This handout follows an antibody Fv, a paired VH and VL, against subunit F of a bacterial V-type ATP synthase. Every structure and every binding effect described here is a computed prediction; nothing has been measured in a laboratory.

Prefixes H: and L: mark the binder's heavy and light chains, and target residues carry no prefix. Numbering runs sequentially along each chain, not by an antibody scheme.

Target sequence: MMEIALIGDRHTIYGFRLAGIKKTFLIEDSRQEDIRGILKDLFEDSTALILITEKIAAKIRVLLEEANRFRKGIMPIILQIPDSGGPLISAVDPMRELIKRTVGFEIA

Starting design: VH: EVQLVESGGGLVQPGGSLRLSCAASGFTFDDYDIHWVRQAPGKGLEWVASILASIGDTSYADSVKGRFTISADTSKNTAYLQMNSLRAEDTAVYYCARPDGSSPYALTTYDLAYWGQGTLVTVSS VL: DIQMTQSPSSLSASVGDRVTITCRASQSIYIAVAWYQQKPGKAPKLLIYSASYLESGVPSRFSGSRSGTDFTLTISSLQPEDFATYYCQQTLSPPLTFGQGTKVEIK

The predicted pose of the binder on its target:
């Protein structure tokens, strides 16, 4: 169906497991080549939404622009989210609502 | 110095119940998924269930959903697999395993680097 | 569910041979693949994670690669201690799934 992917640090990934997001990519020191390939695959798949933490998004901005050229219509939507800095559980419900408003459906 | 030690295996009749334990040491228990993987005699590996104790996240293989329950007691650094309504096809060596959490190149948290010795469950009349 | 189709089911080889083992994923899993070695009576041992990265302590004769949904484990020069059964596993998301295994035997 519609899929959501998350690229982030360990704590962010764990927090989003509570929100039901299972397609997660731990990117702390991965090679840039790996990230490029992952983004290309996500843009070619049926991924509807890619969540990326702000620090990682800043590091890979050029790669995100490159991947965007493979876009098939309006999806995937790329949404930057704050890096983990507080209780992960308290961030889950506001993020569910933001995602719902952004893509028009509720994440499972 | 990571160690995982399974226990609780044995002989049980079909329809019976058994609880397996995975005693963990040498790491911060809450930080890592704990997985159960089984291997029937002469057969391949089959993932069974996982738990991330810090958030209570659990997942199960379809073959065991509704019959098996994974849980954890963080005060004892121990994960459990409660097996109910056992069937002959559940006969296997059951391993617990933990991901490698230290590599900067791990893309996910499911690369199973540490394994226990296994405990045998035999379901037979 | 993501299926991992591993081939061959067995192979015979001599010390010094180059050995390749292949897994195909039923859908895109990016580089989320691990490879394990298992000897009789022992737990599996992680060799390769993220398709191509060697786990600490694994000899450099082991390597992994990806082409689309096809993943390959290569042993560049087979050693006596490499006769074992090898498994691939998708590591993207639960339910985690293993290939059927490849038994590498002495020719």
């Amino acid at each position: 169906m519609m899929e959501i992917a998350l690229i982030g640090d360990r704590h962010t990934i764990y927090g989003f497991r509570l929100a039901g997001i299972k397609k997660t990519f731990l990117i702390e020191d991965s090679r840039q080549e790996d990230i490029r390939g992952i983004l290309k695959d996500l843009f070619e798949d049926s991924t509807a939404l890619i969540l990326i933490t702000e620090k990682i998004a800043a590091k890979i901005r050029v790669l995100l622009e490159e991947a965007n050229r493979f876009r098939k219509g309006i999806m995937p939507i790329i949404l930057q989210i704050p890096d983990s800095g507080g209780p992960l559980i308290s961030a889950v419900d506001p993020m569910r609502e933001l995602i719902k408003r952004t893509v028009g459906f509720e994440i499972a | 110095e990571v160690q995982l030690v399974e226990s609780g295996g044995g002989l049980v009749q079909p329809g019976g119940s058994l609880r397996l334990s995975c005693a963990a040491s040498g790491f911060t228990f809450d930080d890592y998924d704990i997985h159960w993987v089984r291997q029937a005699p002469g057969k391949g590996l089959e993932w069974v269930a996982s738990i991330l104790a810090s958030i209570g996240d659990t997942s199960y293989a379809d073959s065991v959903k509704g019959r098996f329950t994974i849980s954890a007691d963080t005060s004892k650094n121990t994960a459990y697999l409660q097996m109910n309504s056992l069937r002959a096809e559940d006969t296997a060596v059951y391993y617990c395993a933990r991901p490698d959490g230290s590599s900067p190149y791990a893309l996910t948290t499911y690369d199973l680097a540490y394994w226990g010795q296994g405990t045998l469950v035999t379901v037979s009349s | 569910d993501i299926q991992m189709t591993q081939s061959p089911s067995s192979l015979s080889a001599s010390v010094g041979d180059r050995v390749t083992i292949t897994c195909r994923a039923s859908q895109s899993i990016y580089i989320a693949v691990a490879w394990y070695q298992q000897k009789p009576g022992k737990a599996p041992k992680l060799l390769i994670y993220s398709a191509s990265y060697l786990e600490s302590g694994v000899p450099s004769r082991f390597s992994g690669s990806r082409s689309g949904t096809d993943f390959t484990l290569t042993i560049s020069s087979l050693q006596p201690e490499d006769f074992a059964t090898y498994y691939c596993q998708q590591t993207l998301s639960p339910p985690l799934t293993f290939g059927q295994g490849t038994k590498v035997e002495i020719k």

In the starting model, the heavy chain covers a target helix bearing R10, Y14 and R17. H:D33 forms a salt bridge with R17, while H:T109 and H:Y110 hydrogen-bond to the same arginine. H:L52 rests against Y14, and H:I55 against L18. Deeper in CDR-H3, H:L107 meets F25 and I38 and pairs backbone to backbone with L26. The light chain covers the neighbouring strand and a second helix: L:Y30 reaches K23, F25, D41, L42 and D45, L:Y53 reaches R31 and D34, and L:R66 forms a salt bridge with D41.

Each round tests one or two swaps on the parent, the best design so far.

### Round 1: an aspartate in CDR-H1

What happens when the acid at H:33 becomes a greasy side chain, H:D33->L?

Result: The swap is predicted to weaken binding sharply, so the parent stays. H:D33 held a salt bridge with R17. Leucine has no charge to offer that arginine, which probably accounts for much of the loss. The model cannot place the variant reliably, so its new contacts remain unknown.

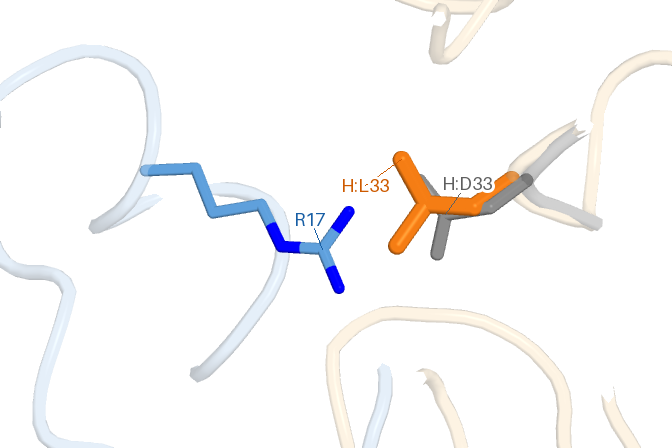
H:D33->L beside target residue R17, with the old side chain gray, the new one orange and the target blue, laid onto the earlier design's pose. Dashes in these pictures mark polar contacts in a single prediction; the text counts only contacts that most of the models share.

### Round 2: one position in each CDR3

Can H:Y110->G + L:L92->E, one swap in each chain, improve the parent?

Result: The pair comes out far behind in the prediction, and neither swap is kept. H:Y110 had packed on R17 and hydrogen-bonded to it; glycine has no side chain to do either. L:L92 had packed on F25, where a charged glutamate is a poor match for an aromatic ring. Either loss could matter, and the round cannot separate them. The variant's pose is uncertain.

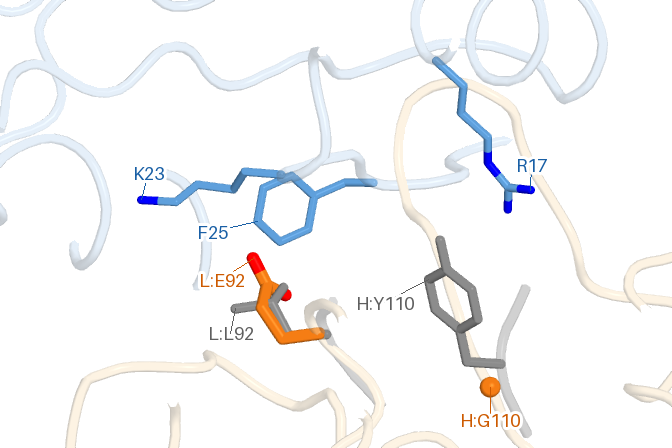
H:Y110->G and L:L92->E near R17, K23 and F25, laid onto the earlier design's pose.

### Round 3: a leucine in CDR-H2

Does a larger, aromatic side chain suit H:52, as in H:L52->Y?

Result: This one is predicted to be neutral, and the parent is unchanged. Tyrosine still packs on Y14, as leucine did. Around it, H:D33 trades its salt bridge with R17 for contacts with Y14, including a hydrogen bond, and H:D31 loses its backbone bond to Y14. H:L107 also leaves F25. The gains and losses may roughly cancel.

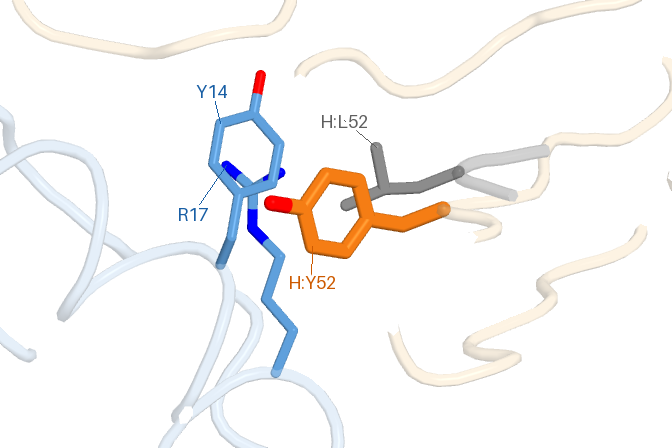
H:L52->Y with target residues Y14 and R17.

### Round 4: CDR-H1 and CDR-H3 together

How does the parent respond to H:D31->I + H:Y110->N?

Result: The double swap is predicted to destabilize the complex badly, and the parent stands. H:D31 used its backbone to hydrogen-bond to Y14, while H:Y110 both packed on and bonded to R17. Asparagine is smaller than tyrosine and lacks its ring, so weaker cover of R17 is one plausible reason. No trustworthy pose emerges, and the two effects stay entangled.

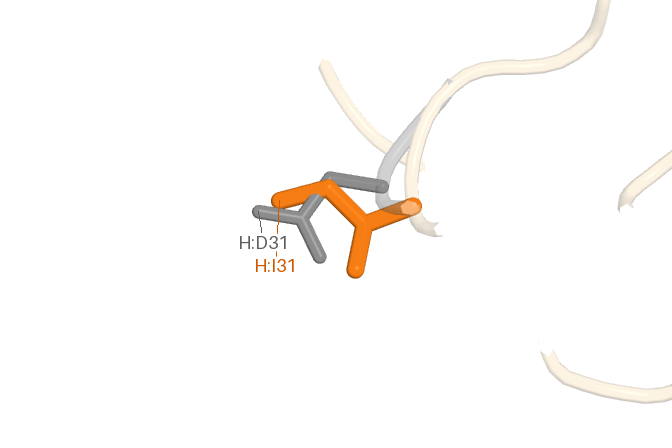
H:D31->I, laid onto the earlier design's pose, with no target residue close enough to be drawn.

### Round 5: a tyrosine beside the contacts

H:Y32 sits in CDR-H1. What does H:Y32->H do?

Result: The swap is predicted to strengthen binding, and H:H32 joins the parent. Neither the old tyrosine nor the new histidine makes a steady contact with the target in these models, so the contacts do not explain the gain.

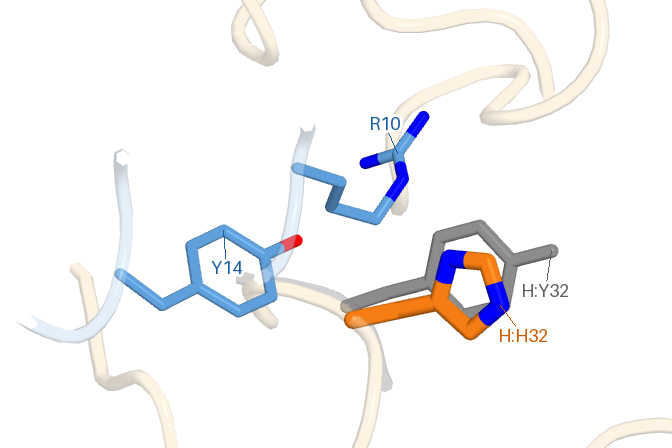
H:Y32->H with the nearby target residues R10 and Y14.

### Round 6: two leucines become phenylalanines

Is more aromatic bulk useful in H:L107->F + L:L92->F?

Result: Binding is predicted to diminish greatly, and both swaps are dropped. Yet much of the interface survives. H:F107 keeps F25, I38 and the backbone pairing with L26, and L:F92 packs on K23 and F25, where leucine had only grazed K22 and F25. H:Y105 does lose its packing on R31, but the contacts alone do not account for so large a drop.

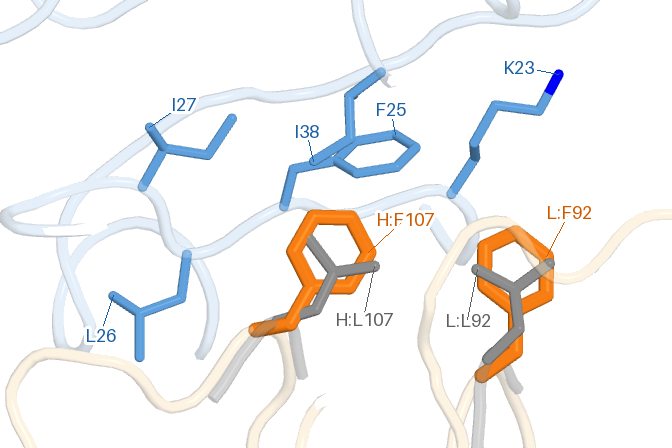
H:L107->F and L:L92->F among K23, F25, L26, I27 and I38.

### Round 7: a longer acid and a stiffer loop

What follows from H:D33->E + H:G101->P?

Result: The pair comes out ahead in the prediction and becomes part of the parent. H:E33 keeps the salt bridge with R17. H:P101 packs on R10, replacing the backbone hydrogen bond that glycine made there. H:H32 now hydrogen-bonds to R10, and the backbone bond of H:D31 moves from Y14 to R10. The added contacts at R10 may help, but credit belongs to the pair.

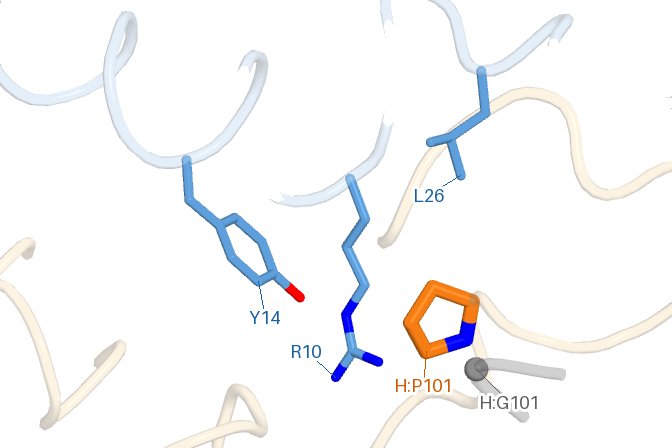
H:G101->P with target residues R10, Y14 and L26.

### Round 8: one tyrosine in, one tyrosine out

Does the parent tolerate H:D31->Y + L:Y53->T?

Result: No; the combination is predicted to be strongly deleterious, and the parent remains. H:Y31 has no steady target contact, so the backbone bond to R10 disappears, as does the bond from H:H32. L:Y53 had packed on R31 and D34 and hydrogen-bonded to D34; the smaller threonine keeps only a hydrogen bond to R31. Lost contact area is a likely factor, though the swaps cannot be told apart.

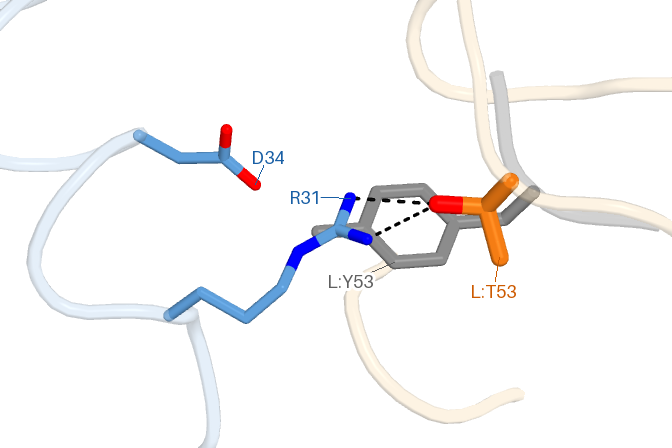
L:Y53->T with target residues R31 and D34.

### Round 9: neighbouring threonines in CDR-H3

Is there room for larger rings in H:T108->H + H:T109->W?

Result: The prediction is a large loss of binding, and the threonines stay. H:T108 only grazed T24 and L26, but H:T109 packed on Y14 and hydrogen-bonded to R17. Both replacements are much bulkier, so crowding is a reasonable suspicion. It stays a suspicion, because the modelled pose is unreliable.

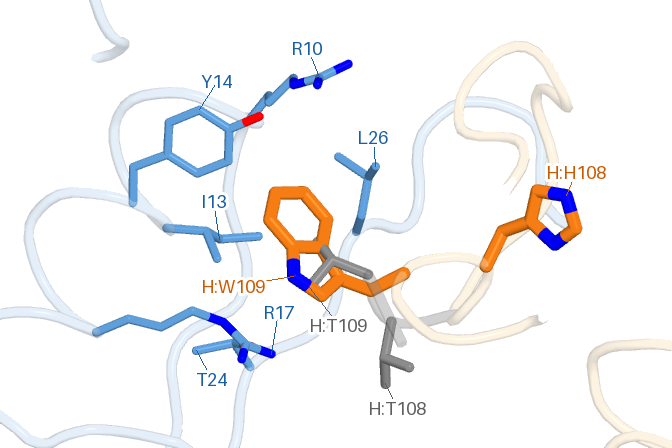
H:T108->H and H:T109->W near R10, I13, Y14, R17, T24 and L26.

### Round 10: trimming two contact residues

Can smaller polar side chains serve in H:T109->S + L:Y30->N?

Result: The complex is predicted to be far less stable, and the parent holds. H:S109 keeps the hydrogen bond to R17 but loses the packing on Y14. L:Y30 had bonded to K23 and D45 and packed on K23, F25, D41 and L42; asparagine packs only on I38 and D41. New contacts appear elsewhere, including a salt bridge from H:D100 to R10, without rescuing the design. Losing tyrosine's broad surface probably hurts, but the swaps were tested together.

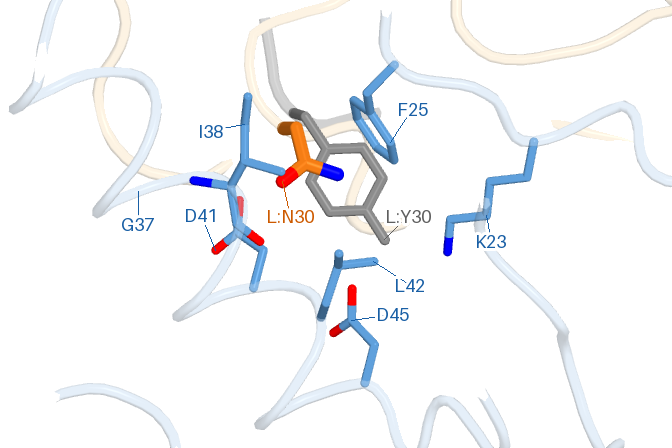
L:Y30->N among K23, F25, G37, I38, D41, L42 and D45.

### Round 11: reversing a charge

H:33 now holds glutamate. What does H:E33->K do?

Result: The swap is predicted to diminish binding severely, and glutamate stays. It had formed a salt bridge with R17. Lysine places a positive charge near a positive arginine, so repulsion likely replaces attraction. The model gives no dependable position for the new side chain.

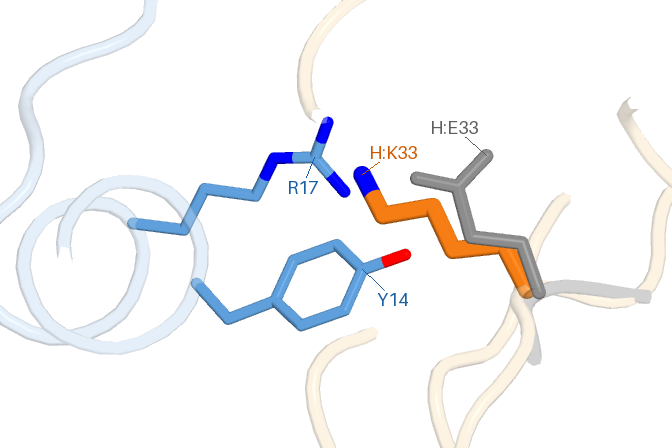
H:E33->K near Y14 and R17, laid onto the earlier design's pose.

### Round 12: adding a charge to the light chain

Does L:S28->R + L:L92->I bring an advantage?

Result: The pair is predicted to be neutral, so neither swap is adopted. L:S28 had only grazed D45, whereas arginine forms salt bridges with D41, E44 and D45. L:I92 packs on F25 just as leucine did. Extra charge pairs at a surface can cost as much as they return, since both partners must give up water; that may apply here.

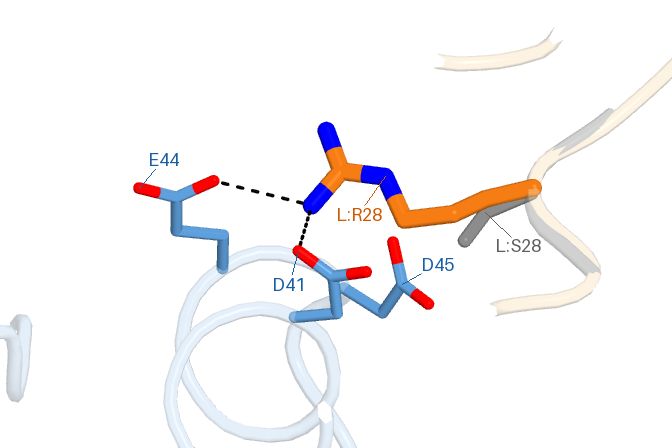
L:S28->R with the acidic target residues D41, E44 and D45.

### Round 13: two shorter side chains

What if both chains are trimmed in H:E33->D + H:I55->V?

Result: Little changes in the prediction, and the parent keeps E33 and I55. H:D33 still forms the salt bridge with R17. H:V55 still packs on L18 and also touches I89. Each replacement preserves the character of the original, acidic or greasy, which fits the even outcome.

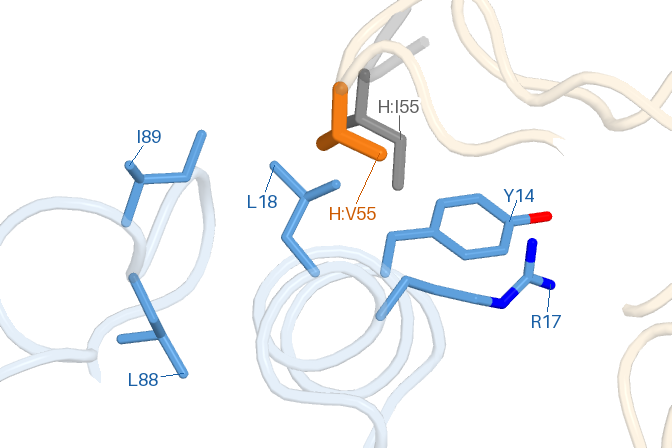
H:I55->V with Y14, R17, L18, L88 and I89.

### Round 14: CDR-H2 and the heart of CDR-H3

How does H:D57->Y + H:L107->E fare?

Result: It falls far behind in the prediction, and the parent is untouched. H:D57 had packed on R17. H:L107 had packed on F25 and I38, where a charged glutamate would be out of place, a probable contributor. The pose is too uncertain to show what either new side chain does, and the pairing hides their separate effects.

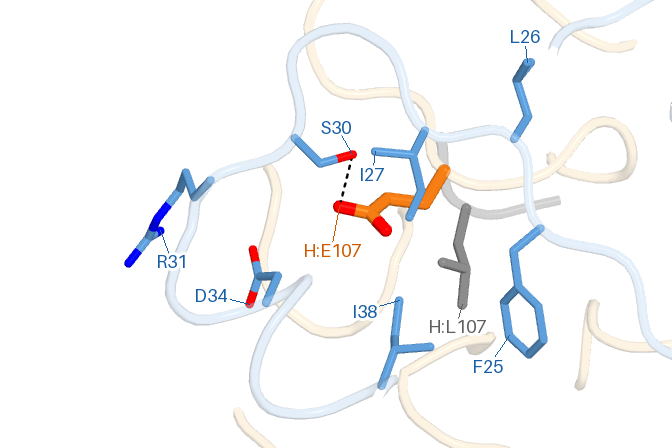
H:L107->E among F25, L26, I27, S30, R31, D34 and I38.

### Round 15: two larger side chains

Can the parent absorb H:D31->E + H:L52->W?

Result: Binding is predicted to weaken markedly, and both swaps are discarded. The direct contacts persist: H:E31 keeps its backbone bond to R10, and H:W52 still packs on Y14. Only the packing of H:D57 on R17 is lost. That seems too little to explain the size of the drop.

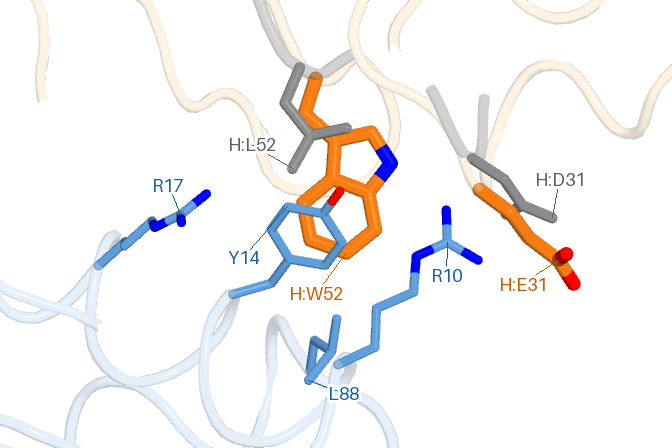
H:D31->E and H:L52->W near R10, Y14, R17 and L88.

### Round 16: leucines in both chains

What does H:D57->L + L:I31->L do?

Result: The pair is predicted to boost binding, and both leucines enter the parent. H:D57 had packed on R17; H:L57 packs on R17 and L18. L:I31 had packed on D34; L:L31 also reaches I38. The added greasy contact is a likely reason, though the round cannot divide the credit. H:E33 also gains a hydrogen bond to Y14, while H:L107 loses F25.

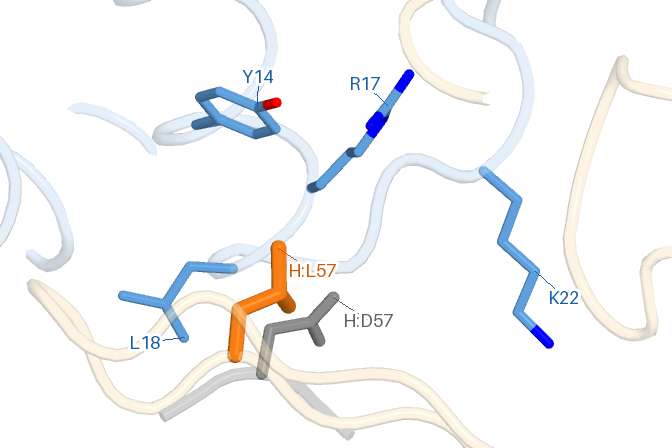
H:D57->L with Y14, R17, L18 and K22.

### The best design overall

The parent after Round 16 is the best of the run. It carries H:Y32->H, H:D33->E, H:G101->P, H:D57->L and L:I31->L, and is predicted to bind far more strongly than the starting design.

Final design: VH: EVQLVESGGGLVQPGGSLRLSCAASGFTFDDHEIHWVRQAPGKGLEWVASILASIGLTSYADSVKGRFTISADTSKNTAYLQMNSLRAEDTAVYYCARPDPSSPYALTTYDLAYWGQGTLVTVSS VL: DIQMTQSPSSLSASVGDRVTITCRASQSIYLAVAWYQQKPGKAPKLLIYSASYLESGVPSRFSGSRSGTDFTLTISSLQPEDFATYYCQQTLSPPLTFGQGTKVEIK

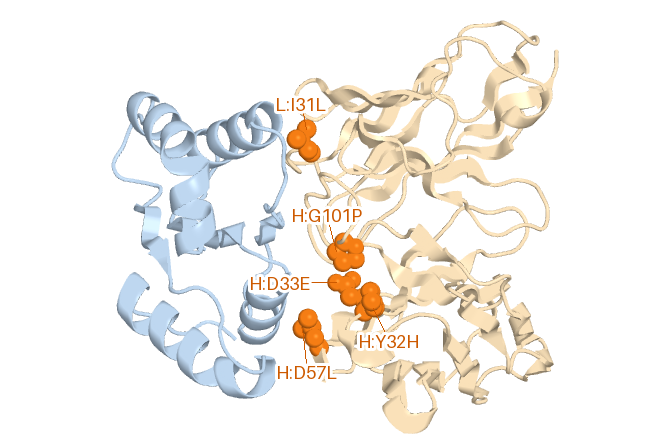
The whole final complex, with the target pale blue, the binder pale orange and the side chains changed from the start shown as orange spheres.

### What this target wants from a binder

The clearest lesson is at H:33, facing R17. The predictions favor an acid there: aspartate and glutamate both serve, while leucine and lysine, each tested alone, fare far worse.

Around Y14 and L18, they favor moderate greasy side chains. At H:52, leucine and tyrosine score alike, and tryptophan appears only in a failing pair. At H:55, isoleucine and valine look interchangeable. Leucine at H:57 belongs to a winning pair, as does proline at H:101, beside R10. Histidine at H:32 helps by itself, for reasons the contacts leave open.

Near F25 and I38, leucine at H:107 and leucine or isoleucine at L:92 are the safer choices; glutamate and phenylalanine at either position occur only in failing pairs. Leucine at L:31 shares in a win.

Keeping tyrosine at H:110, L:30 and L:53, threonine at H:109 and aspartate at H:31 is also favored, more tentatively, since every replacement there failed alongside another swap. Finally, new salt bridges to D41, E44 and D45 are no guarantee of a gain: the predictions favor keeping the central contacts intact over adding charge at the edge.